Minibinder design against a bacterial DUF4935 domain-containing protein

The binder covers a patch of the target where strands bearing a tryptophan and leucines run alongside helices. The middle of this surface is largely hydrophobic, and its rim carries charged and polar side chains and exposed backbone. All structures here, and every gain, loss or tie, are computed estimates rather than measurements.

Target sequence: MQKENPVLFIDTCSILDIINSLHMSSLSEKYAISALELSKLHGSDIWLTTSQNVREEWSDNIDSVIATMDREASKVDRNVSSMLQVSNILLNASYSMPQKISSLNVSTHIRALSENVLNTCLLLERKDEHTLRAMQRVRKNEAPARKGKPEPKDCEIVECFLELGQELRNSGFTQKLIFFTANKDDFGTNRELKQPLDTQFLAINAELINNIDHVLAIARGQA

Starting binder, 64 residues: SPDWFIYLIKVFGLNLDDDKKAAIKKLEIFKKVIKKNKKSATPDQKKELEKLEKQIEKKIKELE

Folding the sequences together gives this model.
């Protein structure tokens, strides 16, 4: 009997964090490596899925995310240069920066890595029903929407996931079903999902996970 | 039971990505997993898996 692998649905912010992990102190510098490792397990140990909405949102935001990374790299170069200038004067020394970070073209490679991870995922087709149900969430202030913060894109993404999960369970799927998102503010955490996601995830026996190393452990059969 | 896997192929395996290389790679993975699942399939499930395998092979040829 063939191994029944977990199914993971990947949210947009989890893909974009591949780039953000290189400059945001709140993210692990190892995140991009972990994402690459996870993508290698697709099909054999875990099924990676996402939606057309996530791909479109990635496309809409990727240039801005890369531009932010490039600005932060230039800021690091300026800060290091300033520290060396002052240090050389105070210490009567001639230290120099061996390599500007901004000259390494990291942005080209990390963009390609994020795109490769996205392209590894099985892609759920957009349906008008997801858009209609998402707008009902917005009108009712149901997570990930809330008063003053409608989040229609996140609402549509979660509707895609809920439909996928229900159809998998209806077809006899018994393994872990995971929504992978870094967005705790709008979705919550595994222990405290925002309402009504708590009830909706329970109904399909789904989990929310925020940590990529936890996902890797599940894929490797260690969790 | 391969019924959930048959569902997964139907939803994702026939939905084409714009990137032809990515689409072919995904289809090749499905084809490999179909071959493994045939051994434990009922006759009805095996028939459905063979139908899907032919559809996947046709899709790969169309993308090449």
């Amino acid at each position: 009997m063939q191994k029944e692998n977990p199914v993971l649905f990947i949210d947009t912010c989890s893909i974009l964090d591949i780039i953000n992990s290189l400059h945001m102190s709140s993210l692990s510098e190892k995140y991009a490596i972990s994402a690459l490792e996870l993508s290698k397990l697709h099909g054999s140990d875990i099924w990676l899925t996402t939606s057309q909405n996530v791909r479109e949102e990635w496309s809409d935001n990727i240039d801005s995310v890369i531009a932010t990374m490039d600005r932060e790299a230039s800021k690091v170069d300026r800060n290091v240069s300033s520290m060396l200038q002052v240090s050389n004067i105070l210490l009567n020394a001639s230290y120099s920066m061996p390599q500007k970070i901004s000259s390494l073209n990291v942005s080209t490679h990390i963009r390609a890595l994020s795109e490769n991870v996205l392209n590894t995922c099985l892609l759920l087709e957009r349906k008008d029903e997801h858009t209609l149900r998402a707008m009902q969430r917005v009108r009712k202030n149901e997570a990930p929407a809330r008063k003053g913060k409608p989040e229609p894109k996140d609402c549509e993404i979660v509707e895609c996931f809920l439909e996928l999960g229900q159809e998998l369970r209806n077809s006899g799927f018994t393994q872990k079903l995971i929504f992978f998102t870094a967005n705790k503010d709008d979705f919550g955490t595994n222990r405290e999902l925002k309402q009504p996601l708590d009830t909706q995830f329970l109904a399909i026996n789904a989990e929310l996970i925020n940590n990529i190393d936890h996902v890797l452990a599940i894929a490797r059969g260690q969790a | 039971s391969p019924d959930w896997f048959i569902y997964l192929i139907k939803v994702f395996g026939l939905n084409l990505d714009d990137d032809k290389k990515a689409a072919i790679k995904k289809l090749e993975i499905f084809k490999k997993v179909i071959k493994k699942n045939k051994k434990s399939a009922t006759p009805d499930q095996k028939k459905e898996l063979e139908k899907l395998e032919k559809q996947i092979e046709k899709k790969i040829k169309e993308l090449e």

In the starting model, the binder's first helix lays W4, F5, Y7, L8 and F12 across the patch, which includes target W47, L122, L124 and L168. In the following loop, binder D17 forms a salt bridge with target R55. The second helix brings I29, F30 and V33 against target W47, while its K26 hydrogen bonds to the backbone of target N119 and C121. Every swap is in the binder, and each mutant is made from and compared with the current lead, initially this design.

Mutant 1. N15H/F30L is inferior to the starting design by the score, and its placement on the target is uncertain. Loop residue N15 only grazes target E125, whereas F30 in the second helix rests on target W47 and L122. Leucine may cover that hydrophobic spot less well than a flat ring, though the two swaps cannot be judged separately.

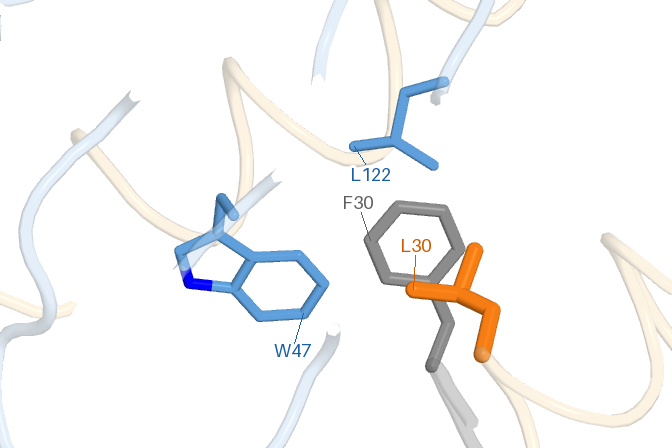
F30L beside target W47 and L122, with the old side chain in gray, the new one in orange and target residues in blue. Each close-up shows one of several predicted models, with close polar atoms joined by dashes; the description keeps to bonds found in a majority of the models.

Mutant 2. D18G is superior by the score and becomes the current lead. D18, in the binder's loop, has no lasting contact with the target. Glycine brushes target R55 and N119, and the neighbouring binder D17 gains contact with target L123. A more flexible backbone plausibly lets the loop settle closer to the surface.

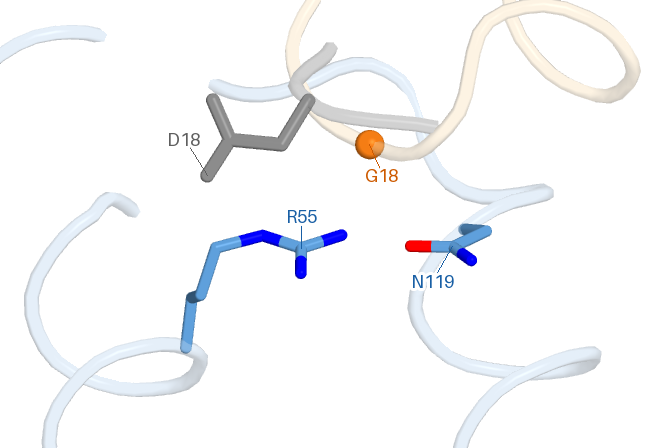
D18G near target R55 and N119, with the old binder overlaid on the new pose.

Mutant 3. F5R/K26F/S40N is far inferior by the score, and no reliable binding mode emerges. In the current lead, F5 lies against target W47, K26 hydrogen bonds to the backbone of target N119 and C121, and S40 touches target M1. Arginine puts a charge at a hydrophobic contact, and phenylalanine cannot donate the lysine's hydrogen bonds. Either could account for the drop.

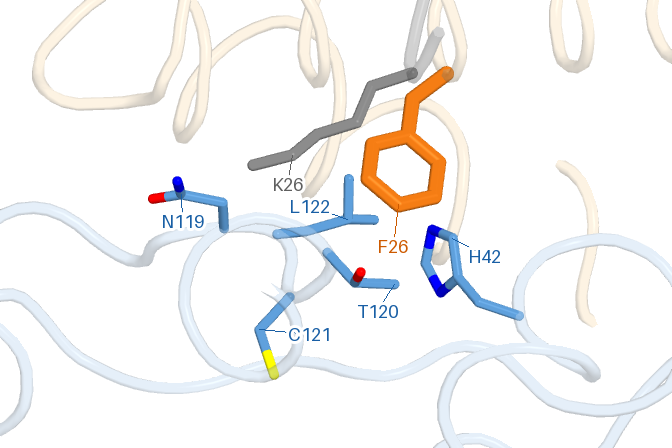
K26F overlaid on the earlier pose, near target N119, T120, C121 and L122.

Mutant 4. By the score, D3E/A22P is far inferior. E3 only skims target S171, which D3 contacts more fully, while P22 meets target N119 as alanine does. Binder L8 shifts from target L122 to L168, and binder D17 loses target L123. Proline lacks a backbone NH and may distort the second helix, although its effect is not isolated.

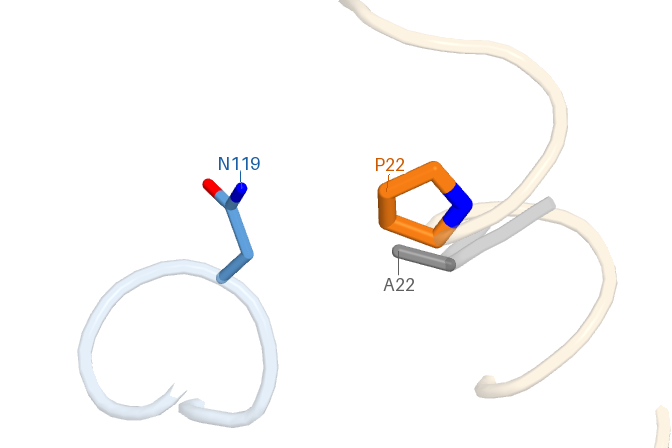
A22P next to target N119.

Mutant 5. V33L proves inferior by the score. In the second helix, leucine touches the same target residues as valine, Q2 and W47. Elsewhere, binder F5 loses target W47, and binder L8 trades target L122 for L168. The longer, branched side chain may crowd this spot and nudge the first helix out of position.

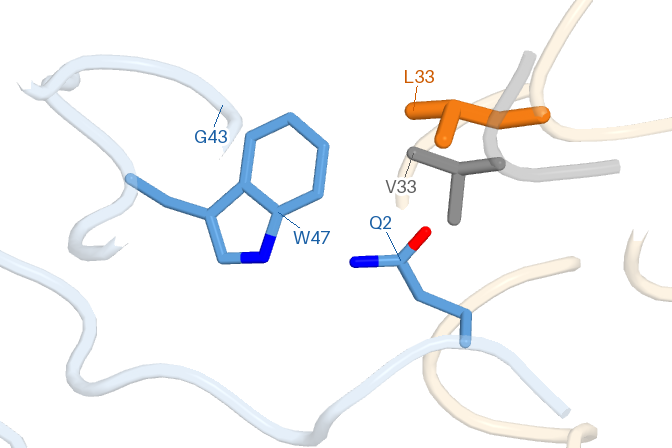
V33L with target Q2, G43 and W47.

Mutant 6. L8M/D17H is superior by the score and takes over as the current lead. In the first helix, M8 keeps leucine's contact with target W47 and reaches target L168 in place of L122. In the loop, H17 replaces the salt bridge to target R55 with a hydrogen bond and still touches target L123. It also adds contact with target N119 and a hydrogen bond to the C121 backbone, while binder V33 loses target Q2. A ring that can both hydrogen bond and lie against its neighbours seems to suit this rim, though the pair shares the credit.

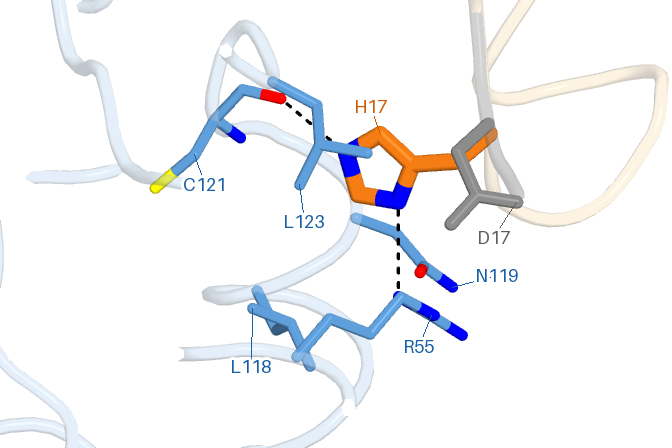
D17H among target R55, L118, N119, C121 and L123.

Mutant 7. F5W/M8A comes out far inferior by the score, without a dependable pose. F5 and M8 both lean on target W47 from the first helix, and M8 also reaches target L168. Alanine probably leaves a gap there, and the bulkier tryptophan may not fit where phenylalanine does.

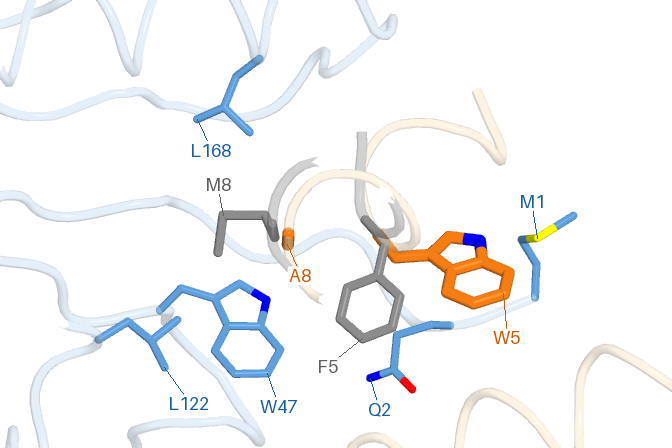
M8A and F5W with target Q2, W47, L122 and L168.

Mutant 8. The score rates Y7H/K26A far inferior, and the model cannot place it with confidence. Y7 in the first helix rests on target E167 and L168, and histidine offers them a smaller, more polar ring. Alanine removes K26's hydrogen bonds to the backbone of target N119 and C121. Both halves of the interface change, so the cost cannot be assigned to one.

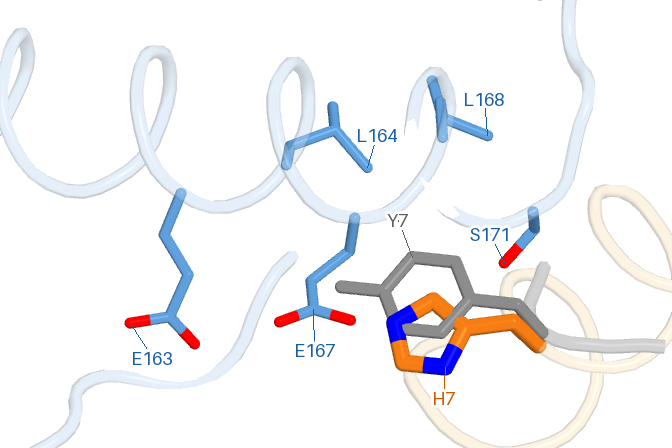
Y7H overlaid on the earlier pose, near target L164, E167, L168 and S171.

Mutant 9. Y7L/A22G is also far inferior by the score, with its docking unresolved. Leucine gives up the aromatic ring and hydroxyl that Y7 presents to target E167 and L168. A22 makes only a faint contact with target N119, but glycine tends to destabilize helices and could loosen the second one.

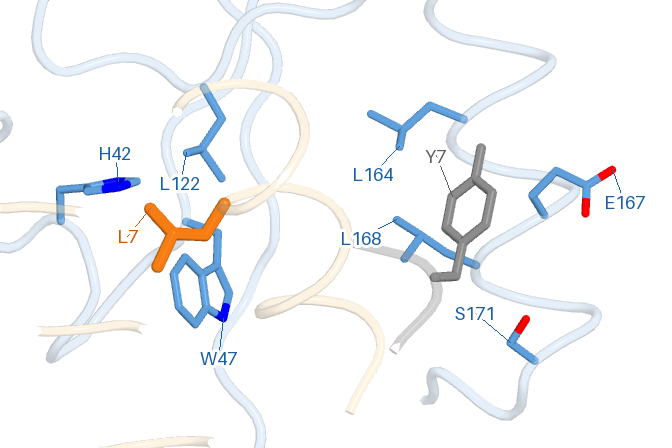
Y7L overlaid on the earlier pose, with target L164, E167, L168 and S171 among the residues drawn.

Mutant 10. F12M is superior by the score and is carried forward. Methionine, late in the first helix, keeps phenylalanine's contacts with target T49, L122, L123 and L124 but drops L164. Binder V11 gains target L124 and binder A22 firms up against target N119, while binder H17 lies less closely against target R55. A flexible hydrophobic chain may fit these strands better than a rigid ring, letting its neighbours draw in.

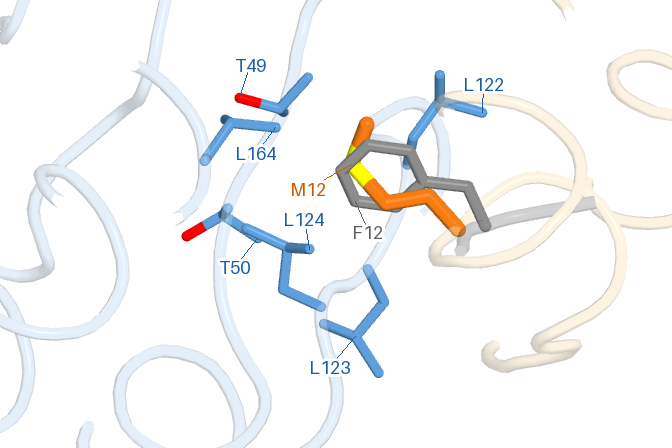
F12M against target T49, L122, L123, L124 and L164.

Mutant 11. V33N is about level with the current lead by the score and is not kept. Asparagine retains valine's contact with target W47 and adds a hydrogen bond to the backbone of target G43. Binder W4 gains a hydrogen bond to target E4, but binder K26 loses its bond to target C121. These changes may roughly cancel, and the position evidently tolerates a compact polar side chain.

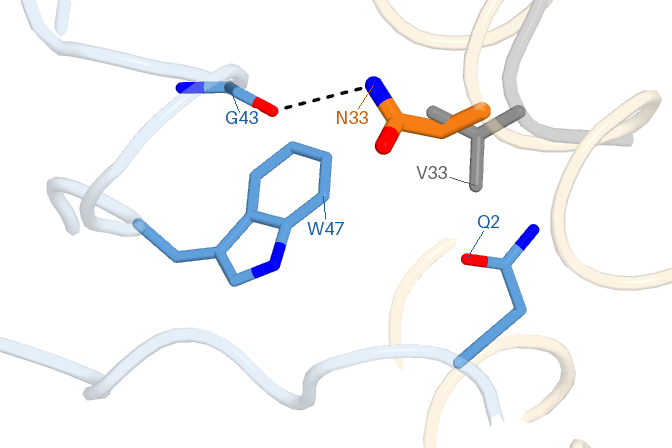
V33N with target Q2, G43 and W47.

Mutant 12. M8L, a return to the starting residue, is inferior by the score. Methionine here touches target W47, while leucine touches both W47 and L122, so the contacts do not explain the loss. This single swap does show that methionine is preferred in this background, perhaps because an unbranched chain adapts better to the space.

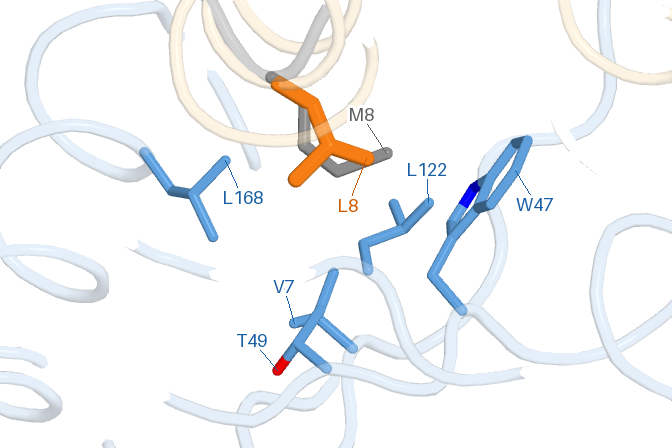
M8L among target V7, W47, T49, L122 and L168.

Mutant 13. V11K/N15R/F30E ranks as far inferior by the score, and its predicted position is unreliable. In the current lead, V11 touches target L124, N15 hydrogen bonds to the backbone of target L123 and touches E125, and F30 covers target W47 and L122. All three become charged. Glutamate on that hydrophobic surface is a likely liability, and arginine may be too long to reproduce the asparagine's bond.

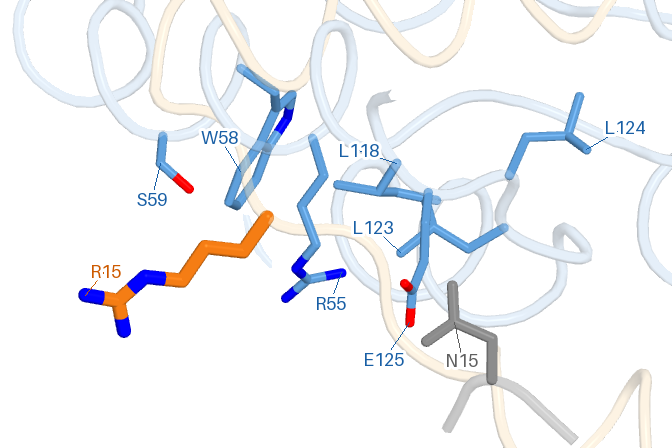
N15R overlaid on the earlier pose, with target R55, L123, L124 and E125 among the residues drawn.

Mutant 14. V11K/L14F/V33N is superior by the score and becomes the current lead. K11 keeps valine's contact with target L124 and forms a salt bridge with target E163, despite the like charge of target K127 nearby. Neither leucine nor phenylalanine at loop position 14 holds a contact with the target. N33 again touches target W47 and hydrogen bonds to the G43 backbone. Binder N15, H17 and I29 gain contact with target L123, R55 and H42 respectively, while binder W4 loses target L168. Since V33N alone is neutral, the salt bridge is an attractive explanation, but an indirect effect of F14 remains possible.

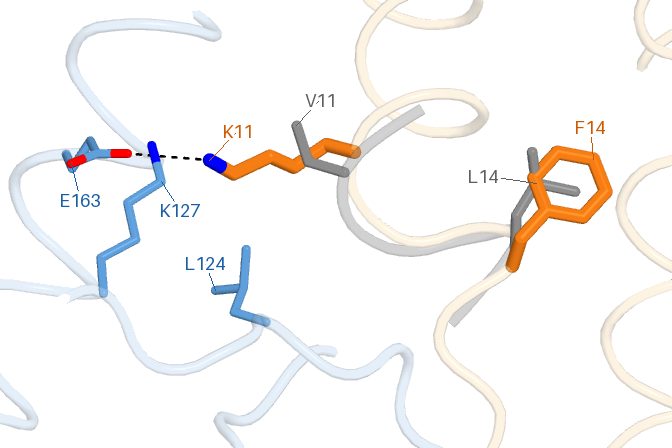
V11K and L14F, with target L124, K127 and E163.

Mutant 15. By the score, Y7F/N33D is far inferior, and the complex is modelled with little confidence. Phenylalanine removes only the hydroxyl from Y7, which lies against target E167 and L168. Aspartate has no side-chain NH to donate to the backbone of target G43, and it sets a negative charge beside target W47. Either small chemical change may be costly.

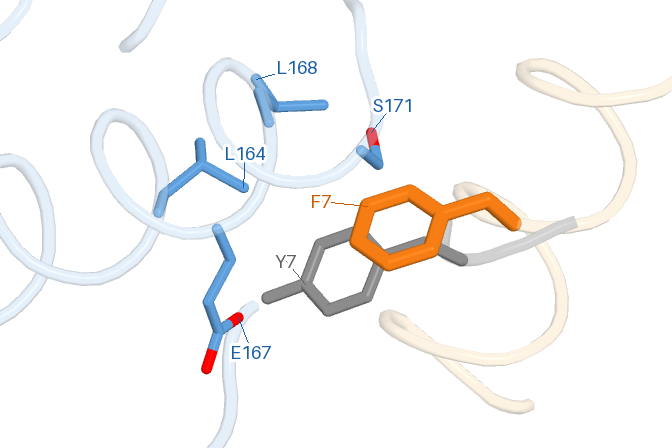
Y7F with target L164, E167, L168 and S171.

Mutant 16. M8E/N15E/N37F is far inferior by the score and finds no convincing pose. E8 puts a charge where methionine meets target W47 and L168. E15 replaces the asparagine that bonds to the target L123 backbone, and it could repel target E125. N37 in the second helix only grazes target Q2, which makes the glutamates the likelier causes.

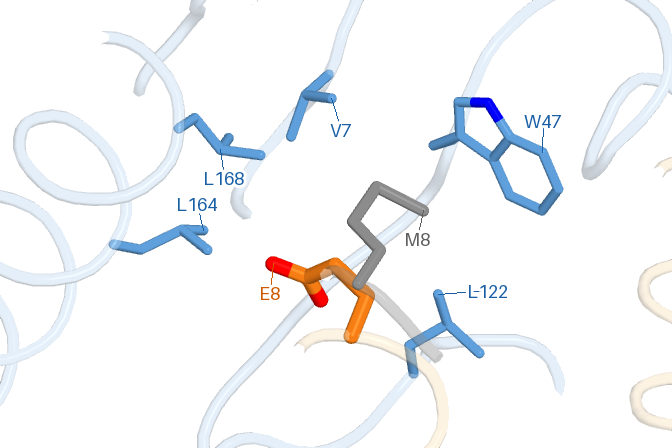
M8E overlaid on the earlier pose, near target V7, W47, L122, L164 and L168.

Mutant 17. The score puts Y7L/A22Q/N37D as far inferior, with its placement in doubt. Leucine again replaces the tyrosine at target E167 and L168, glutamine adds bulk where A22 meets target N119, and aspartate alters a marginal contact with target Q2. Every mutant lacking Y7 fares badly, which suggests that it matters, although it is never swapped alone.

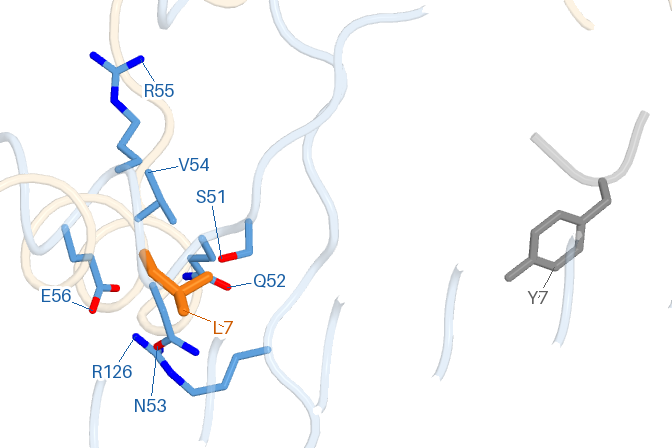
Y7L overlaid on the earlier pose, with target residues S51 to E56 and R126 drawn.

The best design overall is mutant 14, which carries L8M/V11K/F12M/L14F/D17H/D18G/V33N relative to the start. It is far superior to the starting design by the score, and its interface is predicted with confidence.

Final binder: SPDWFIYMIKKMGFNLHGDKKAAIKKLEIFKKNIKKNKKSATPDQKKELEKLEKQIEKKIKELE

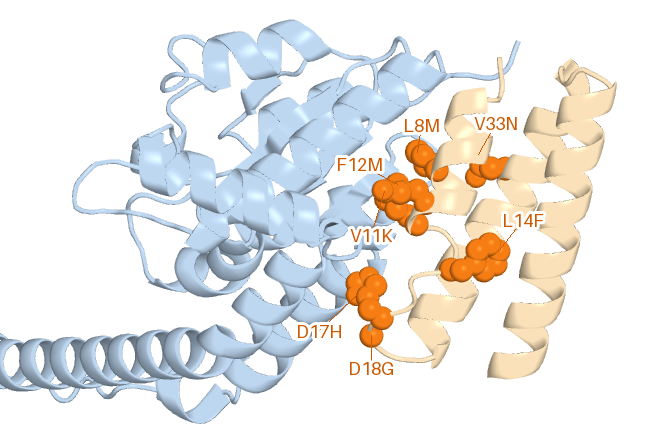
The final complex, with the target in pale blue, the binder in pale orange and side chains that differ from the start as orange spheres.

On this target, the predictions favor hydrophobic cover for W47 and the nearby leucines. Binder W4, F5, M8, I29 and F30 surround target W47, and binder Y7 rests on target E167 and L168. Single swaps support flexible methionines in the first helix, over leucine at position 8 and over phenylalanine at position 12, which faces target T49 and L122 to L124.

At the rim, the predictions favor side chains that hydrogen bond to exposed target backbone: binder N15 to L123, H17 to C121, and K26 to N119 and C121. Binder H17 also engages target R55, and binder K11 pairs with target E163, though neither is tested alone. Glycine is preferred to aspartate at binder position 18, and position 33 accepts valine or asparagine better than leucine.

The predictions argue against charges at binder positions 5, 8 and 30, against replacing Y7 or K26, and against proline or glycine at position 22. These cautions come from mutants with several swaps, so they are less certain than the preferences shown by single swaps.